# Reading a nanobody's interface with peptide deformylase

The target is bacterial peptide deformylase: MAEHDEHETETDEQEAPRLDPERAARRAAAMRMVRQWGDPVLKSRAMPVTRFDDDLRQQVEGMGAIMDDAFGIGLAATQLGKLNRVLVYRVEQDSPVIALVNPELEWSGEERESAEEGCLSLQGVLVEVERPVNVRVRAQDETGAPVTVEASGLEARVIQHEMDHLDGVLILDRTSRGERKQAIRALREQAAADEAA

The starting nanobody, numbered sequentially along its chain: QVQLVESGGALVQPGGSLRLSCAASGFTFSNTLTRWYRQAPGKEREWVAGIETLTGITSYEDSVKGRFTISRDDARNTVYLQMNSLKPEDTAVYYCAKADLFGNFKIKTYWGQGTQVTVSS

Structure prediction before any mutation:
């Protein structure tokens, strides 16, 4: 008899944790747009946006779509090979994608917390990164209107992660020497395996 | 309520082989990173191998590369660690851990209870 757990009957018909083929194809397409470890663009500094036109709005919309299809919750323009200071993120499943253009850290709190972070550009890597728990970020939206975000916890961590990308900084640059060494080794092996295929 | 159960640990002679299993239940469909760790007596727990379920990308610690292979069986919701050419220094309790990811950020790690591997003559 199937167990009638209060898990909305998921226990009875629990499927193997795998991505169905159509979702996998969408992710693969999105990930082909995302620059990967070894691409020099990831170490480059992005430049301020000065024109708030339809191209920028299309860029923001496209970044949100790529982020979603890749199962990310943050994405920086640098990761798509565009060197302008644009990032997008979403930390609540049903909320709109938030875009921050020309973001600048206005202040950060003294409380710091370590947590593991991965990166769409560093597949298979998860490293400990210490960051301020609370930040205030001044930016513009895609129309050029000013925005201020006071963020904490996960939202603050995601914003800081994506802002680092705009400065050519990766989580490998913020983690411990030991974790960096292991992560780089893994990435080199992945790159070699991809090339041999 | 995710549950992870490791199995397959045993006493083997140097040069022998073992396959460890990490069976998961209670999982909702999500992106996860499954890792094997090991802890020898008096030492700190160390990472051994990992596999991301979404991409299938694998990674290995240097001392096990070429000897250990991590793989998965999605139909059985199980991750395996095939350990070949075992050495006495591989003696440890082996733990399976799954990191539940929200996007590219970890939000929770689940641990199994561990399975003992002993390599001695």
């Amino acid at each position: 008899m199937a167990e009638h757990d209060e898990h909305e009957t998921e226990t009875d018909e629990q499927e193997a944790p795998r991505l169905d083929p159509e979702r996998a194809a969408r992710r693969a397409a999105a990930m082909r747009m995302v620059r990967q470890w070894g691409d020099p663009v990831l170490k480059s500094r992005a430049m301020p946006v000065t024109r708030f036109d339809d191209d920028l709005r299309q860029q923001v919309e496209g970044m949100g779509a790529i982020m979603d299809d890749a199962f990310g919750i943050g994405l920086a323009a640098t990761q798509l090979g565009k060197l302008n200071r644009v990032l997008v993120y979403r930390v609540e499943q049903d909320s709109p994608v938030i875009a921050l253009v020309n973001p600048e850290l206005e202040w950060s709190g003294e409380e710091r917390e370590s947590a593991e972070e991965g990166c769409l550009s560093l597949q298979g890597v998860l490293v400990e990164v210490e960051r301020p728990v609370n930040v205030r970020v001044r930016a513009q939206d895609e129309t050029g209107a000013p925005v201020t975000v006071e963020a904490s916890g996960l939202e603050a961590r995601v914003i800081q992660h994506e802002m680092d990308h705009l400065d050519g900084v990766l989580i490998l640059d913020r983690t411990s020497r030991g974790e960096r060494k292991q992560a780089i080794r893994a990435l080199r092996e992945q790159a070699a395996a991809d090339e041999a295929a | 309520q995710v549950q992870l159960v490791e199995s397959g640990g045993a006493l083997v002679q140097p040069g022998g082989s073992l396959r460890l299993s990490c069976a998961a239940s209670g999982f909702t469909f999500s992106n996860t990173l499954t890792r094997w760790y090991r802890q020898a007596p008096g030492k700190e727990r160390e990472w051994v191998a990992g596999i991301e379920t979404l991409t299938g990308i694998t990674s290995y610690e240097d001392s096990v590369k070429g000897r250990f292979t991590i793989s998965r069986d999605d139909a059985r919701n199980t991750v395996y660690l095939q350990m070949n050419s075992l050495k006495p220094e591989d003696t440890a309790v082996y733990y399976c851990a799954k990191a539940d990811l929200f996007g590219n950020f970890k939000i929770k790690t689940y641990w199994g209870q561990g399975t003992q591997v002993t390599v001695s003559s």

All structures and effects on binding here are computed predictions, not measurements.

## CDR3 and CDR2

Binder Gly103 lightly touches target Phe71, Gly72 and Ile73. Is the Gly103 to Ile mutant better, worse or the same as the parent sequence, our best design so far?

Result: Predicted to be worse. The mutant has no reliable pose, so we can only suspect that a branched side chain crowds this target loop.

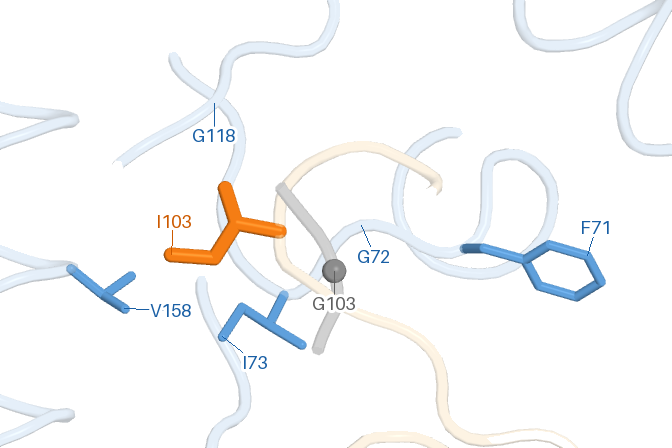
Gly103 to Ile, with the old residue gray, the new one orange, and target residues including Phe71, Gly72 and Ile73 blue. Here and below, any dashes link polar atoms that lie close in one sampled model; the text follows the consensus of the predictions, so the two can differ.

Binder Glu52 grazes target Gly124, while binder Lys106 meets target Glu116 through packing, a salt bridge and a backbone hydrogen bond. Does combining Glu52 to Asp with Lys106 to Glu tighten binding?

Result: No; predicted binding is weaker. No dependable pose emerges, and this mutant alone cannot tell us which mutation is responsible.

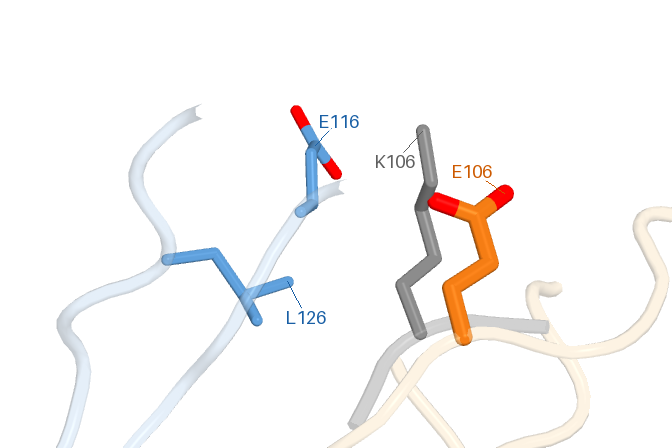
Lys106 to Glu, near target Glu116 and Leu126.

Suppose Lys106 to Glu were introduced alone, opposite target Glu116. What would happen to binding?

Result: It is expected to weaken. The pose is again uncertain, but reversing the charge probably turns a salt bridge into repulsion between two acids.

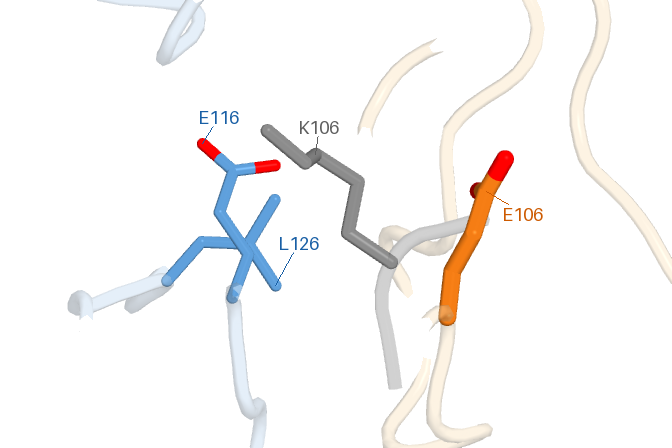
Lys106 to Glu alone, beside target Glu116 and Leu126.

Binder Ile57 rests against target Gln123 and Gln190, while binder Ser59 has no lasting contact. What do Ile57 to Met and Ser59 to Gly together do to the strength of the complex?

Result: They are predicted to weaken it, leaving no trustworthy pose. Methionine adds side-chain flexibility and glycine adds backbone flexibility; either could loosen the fit.

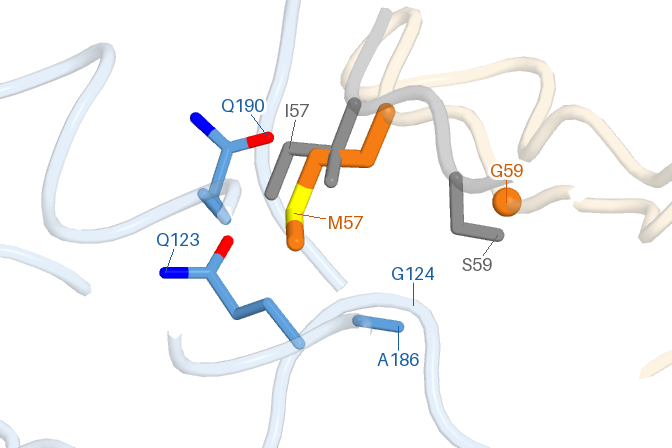
Ile57 to Met and Ser59 to Gly, with target Gln123, Gly124, Ala186 and Gln190.

Return to binder Gly103, which skims target residues 71 to 73. Is Gly103 to Phe better, worse or the same as the parent sequence?

Result: Worse in the prediction, with no settled pose. Both an aliphatic and an aromatic replacement lose ground, suggesting that this position has little room or needs glycine's backbone freedom.

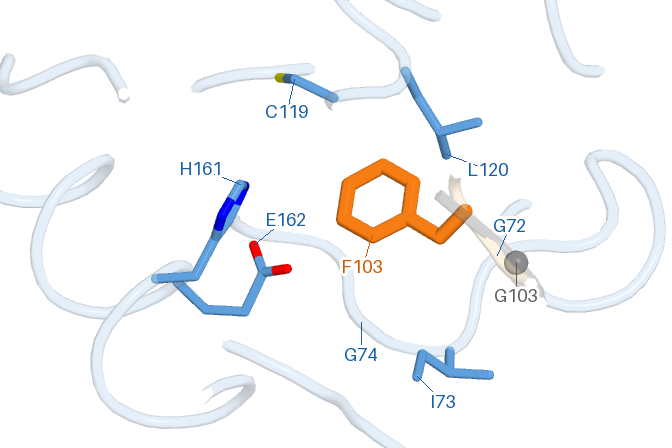
Gly103 to Phe, among target residues including Ile73, Cys119, Leu120 and His161.

## Around the target's Gly124 loop

Binder Thr55 makes only glancing contact with target Arg27 and Gln123. Does the Thr55 to Ser mutant bind more tightly than the parent sequence?

Result: Yes, it is predicted to bind far more tightly, and it becomes the parent sequence. Ser55 keeps the same faint contacts, which do not explain the gain. However, binder Glu52 now hydrogen-bonds to the backbone of target Gly124, so removing a methyl group may let CDR2 settle better.

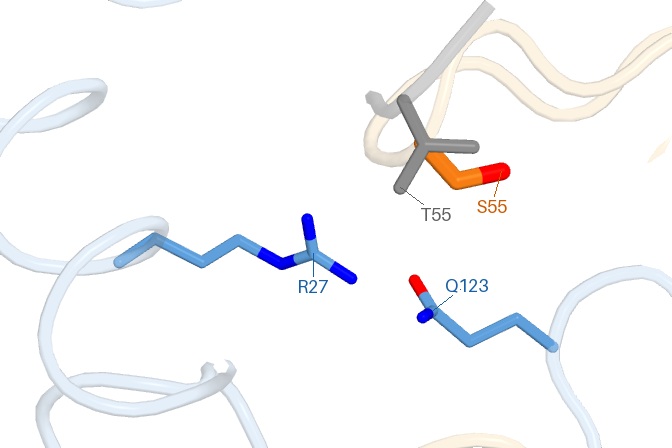
Thr55 to Ser, near target Arg27 and Gln123.

Binder Leu33, in CDR1, lies against target Leu126. Suppose we introduce Leu33 to Phe: what happens to binding?

Result: It is expected to improve greatly, and Phe33 joins Ser55 in the parent sequence. The ring covers target Gly124, Val125 and Leu126. Binder Glu52 also gains packing against Gly124, although binder Asp62 loses packing against target Arg185. A broad, flat ring probably fits this stretch of loop more fully than leucine does.

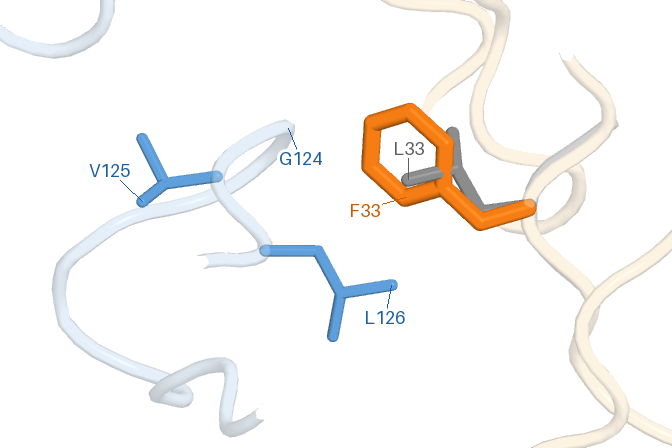
Leu33 to Phe, alongside target Gly124, Val125 and Leu126.

## The aromatic residues of CDR3

Binder Phe102 contacts target Ile73, Val91 and Leu154. What does Phe102 to Leu do to the strength of the complex?

Result: Nothing notable is predicted, so Phe102 stays. Leucine keeps only Ile73, the pose shifts, and binder Phe29 and Asn104 lose some packing. Apparently a smaller hydrophobic residue can serve here.

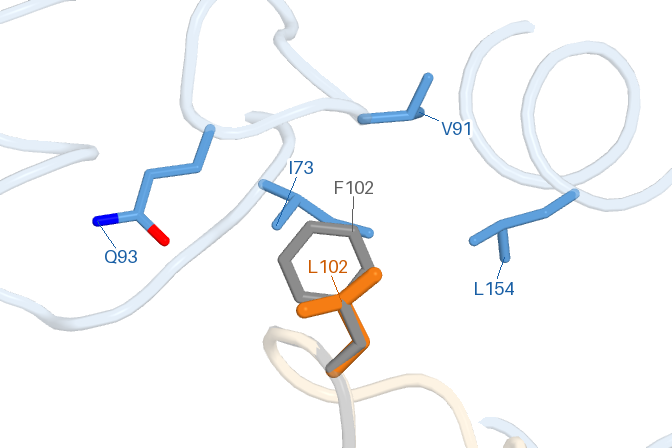
Phe102 to Leu, with target Ile73, Val91, Gln93 and Leu154.

Binder Phe105 nestles among target Ile73 and Glu117 and the helix bearing Leu154, Arg157, Val158 and His161. Is Phe105 to Leu better, worse or the same?

Result: Predicted to be far worse. Leucine retains these neighbours except His161, while binder Phe29 and Asn104 again lose packing. Similar losses elsewhere are tolerated in the previous mutant, so the likelier cause is local: leucine may underfill the pocket and cannot offer histidine an aromatic partner.

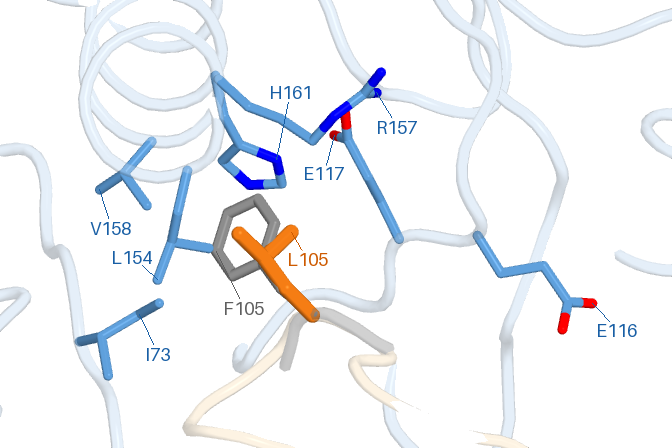
Phe105 to Leu, amid target residues including Ile73, Leu154, Arg157, Val158 and His161.

## Facing the target's N-terminal region

Binder Phe29, in CDR1, leans on target Pro17, Arg18 and Leu19. Does Phe29 to Tyr make binding tighter?

Result: No, predicted binding is essentially unchanged, and the parent sequence stands. Tyrosine makes no persistent target contact, suggesting that the original packing contributes little.

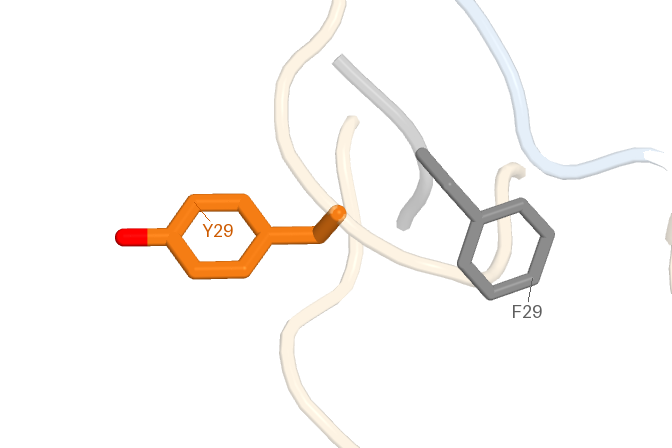
Phe29 to Tyr, with the old binder laid onto the new pose and no target residue near enough to draw.

Suppose instead that Phe29 to Asp replaces the ring beside that same target loop. What would happen to binding?

Result: Little change is expected, and Phe29 remains. Aspartate merely brushes target Arg18. When an aromatic ring and a small acid perform alike, the position probably carries little of the interface.

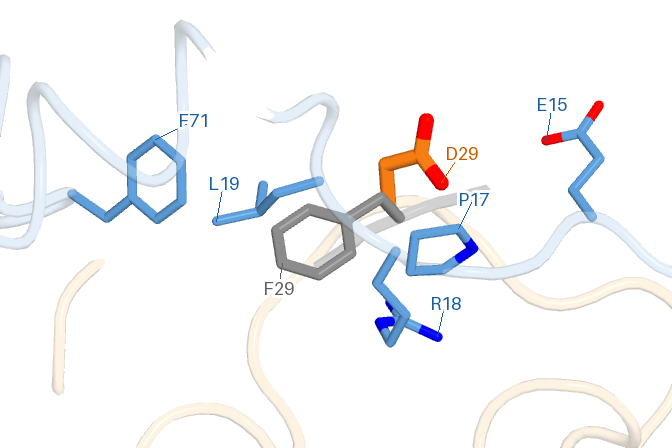
Phe29 to Asp, with target residues including Pro17, Arg18 and Leu19.

Binder Leu54, in CDR2, sits against target Arg27 and Phe71. What does Leu54 to Asp do to the complex?

Result: It weakens the modelled binding. Aspartate keeps contact with Arg27 and forms a salt bridge to it, but loses Phe71, and binder Phe29 loses its packing too. The new charge pair probably cannot repay the lost hydrophobic contact and the cost of stripping water from an acid.

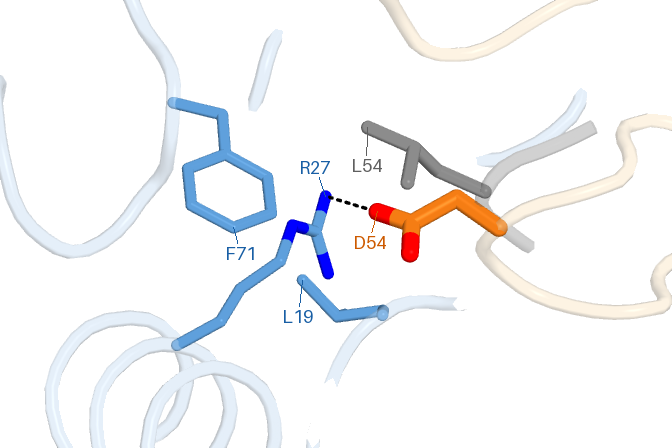
Leu54 to Asp, beside target Leu19, Arg27 and Phe71.

Binder Thr28 just reaches target Pro17. Is Thr28 to Tyr better, worse or the same as the parent sequence?

Result: Predicted to be about the same, so it is not kept. Tyrosine only grazes target Arg18, and binder Phe29 loses target Pro17 and Leu19. The extra bulk seems to find nothing to fill.

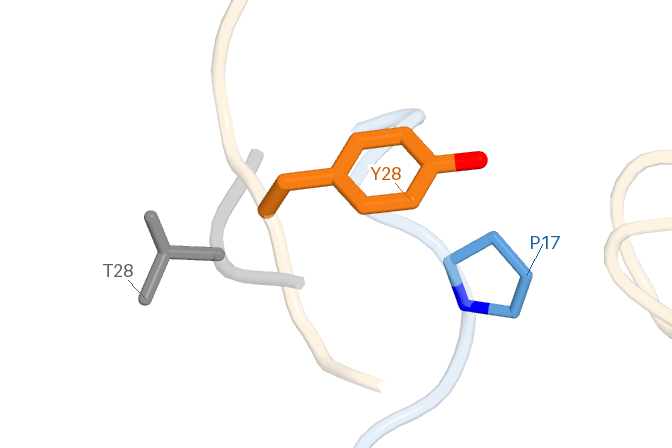
Thr28 to Tyr, near target Pro17.

Neither binder Ser30 in CDR1 nor Thr53 in CDR2 touches the target consistently. Does a mutant with Ser30 to Ile and Thr53 to Ser bind more tightly?

Result: Yes, tighter binding is predicted, and both mutations enter the parent sequence. Ile30 takes over target Pro17, Arg18 and Leu19 from binder Phe29 and also reaches target Phe71. Binder Thr28 now rests on Pro17, and binder Asp74 gains packing and a backbone hydrogen bond with target Ala16. Ile30 offers a plausible hydrophobic explanation, but Ser53, though without steady contact, could reshape its loop; the credit cannot be divided.

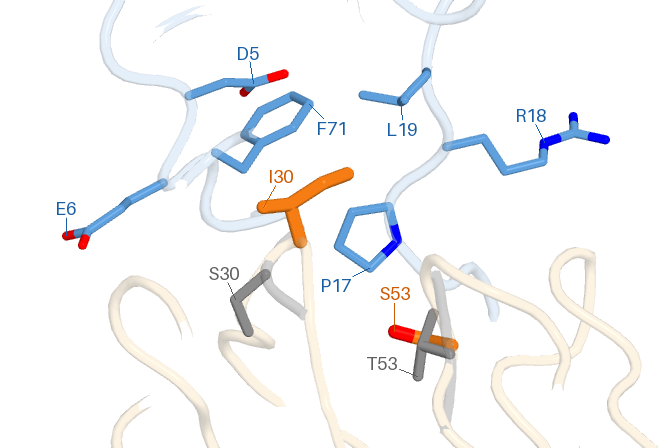
Ser30 to Ile and Thr53 to Ser, with target residues including Pro17, Arg18, Leu19 and Phe71.

## The polar contacts of CDR2

Binder Glu52 lies against target Gly124 and hydrogen-bonds to its backbone. If we introduce Glu52 to Tyr, what happens to binding?

Result: It is expected to weaken. Tyrosine still contacts Gly124 and bonds instead to the backbone of target Val125. Binder Phe33 loses both of those residues, and binder Ile30 loses target Phe71. The new ring may compete with Phe33 for the same surface.

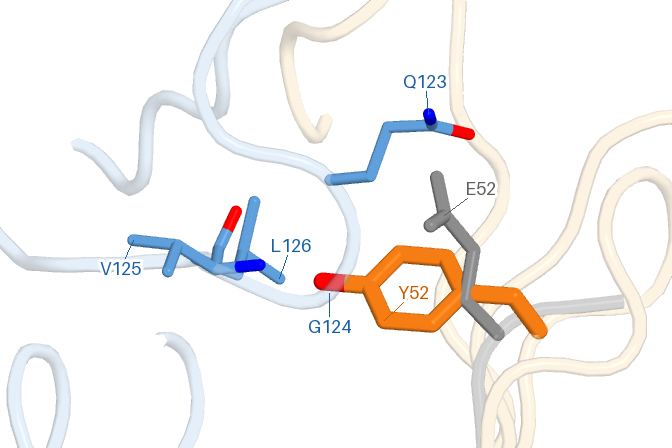
Glu52 to Tyr, alongside target Gln123, Gly124, Val125 and Leu126.

Binder Gly26 brushes target Glu13, and binder Ser55 now rests against target Gln123. What do Gly26 to Asn and Ser55 to Asp do to the strength of the complex?

Result: They are predicted to weaken it. Asn26 grazes target Gln14, while Asp55 forms a salt bridge with target Arg27 and a hydrogen bond with Gln123. Binder Arg76 also pairs with target Glu13, but binder Thr28, Ile30 and Phe33 all lose packing. Those losses may outweigh the polar gains, though neither mutation is tested alone.

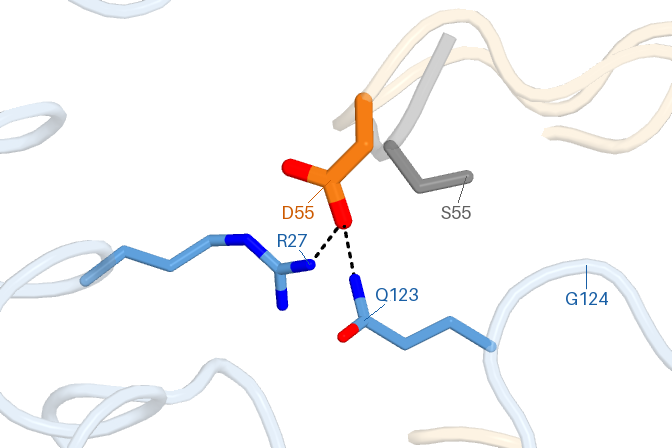
Ser55 to Asp, with target Arg27, Gln123 and Gly124.

## The whole interface

The best design overall, predicted to bind far better than the start, carries Ser30 to Ile, Leu33 to Phe, Thr53 to Ser and Thr55 to Ser: QVQLVESGGALVQPGGSLRLSCAASGFTFINTFTRWYRQAPGKEREWVAGIESLSGITSYEDSVKGRFTISRDDARNTVYLQMNSLKPEDTAVYYCAKADLFGNFKIKTYWGQGTQVTVSS

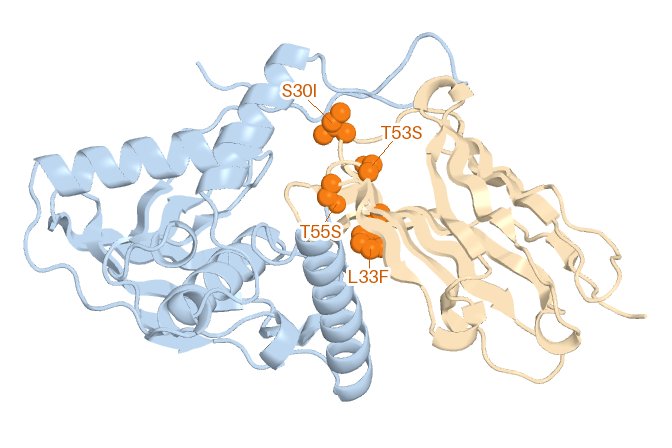
The final complex, with the target pale blue, the binder pale orange and side chains that differ from the start as orange spheres.

What, then, does this target want? In the binder's CDR3, the predictions favor glycine at 103, an aromatic ring at 105 reaching target His161, and a positive charge at 106 facing target Glu116. Along the target's Gly124 loop, they favor a broad ring at binder position 33, glutamate over tyrosine at 52, and a small serine at 55. Near target Phe71, they favor hydrophobic binder residues: Leu54, and Ile30 as tested together with Ser53.

Binder positions 28, 29 and 102 tolerate the replacements tried. The predictions argue against bulk at 103, a smaller residue at 105, acids at 54 or 106, and giving up close packing in exchange for a new salt bridge.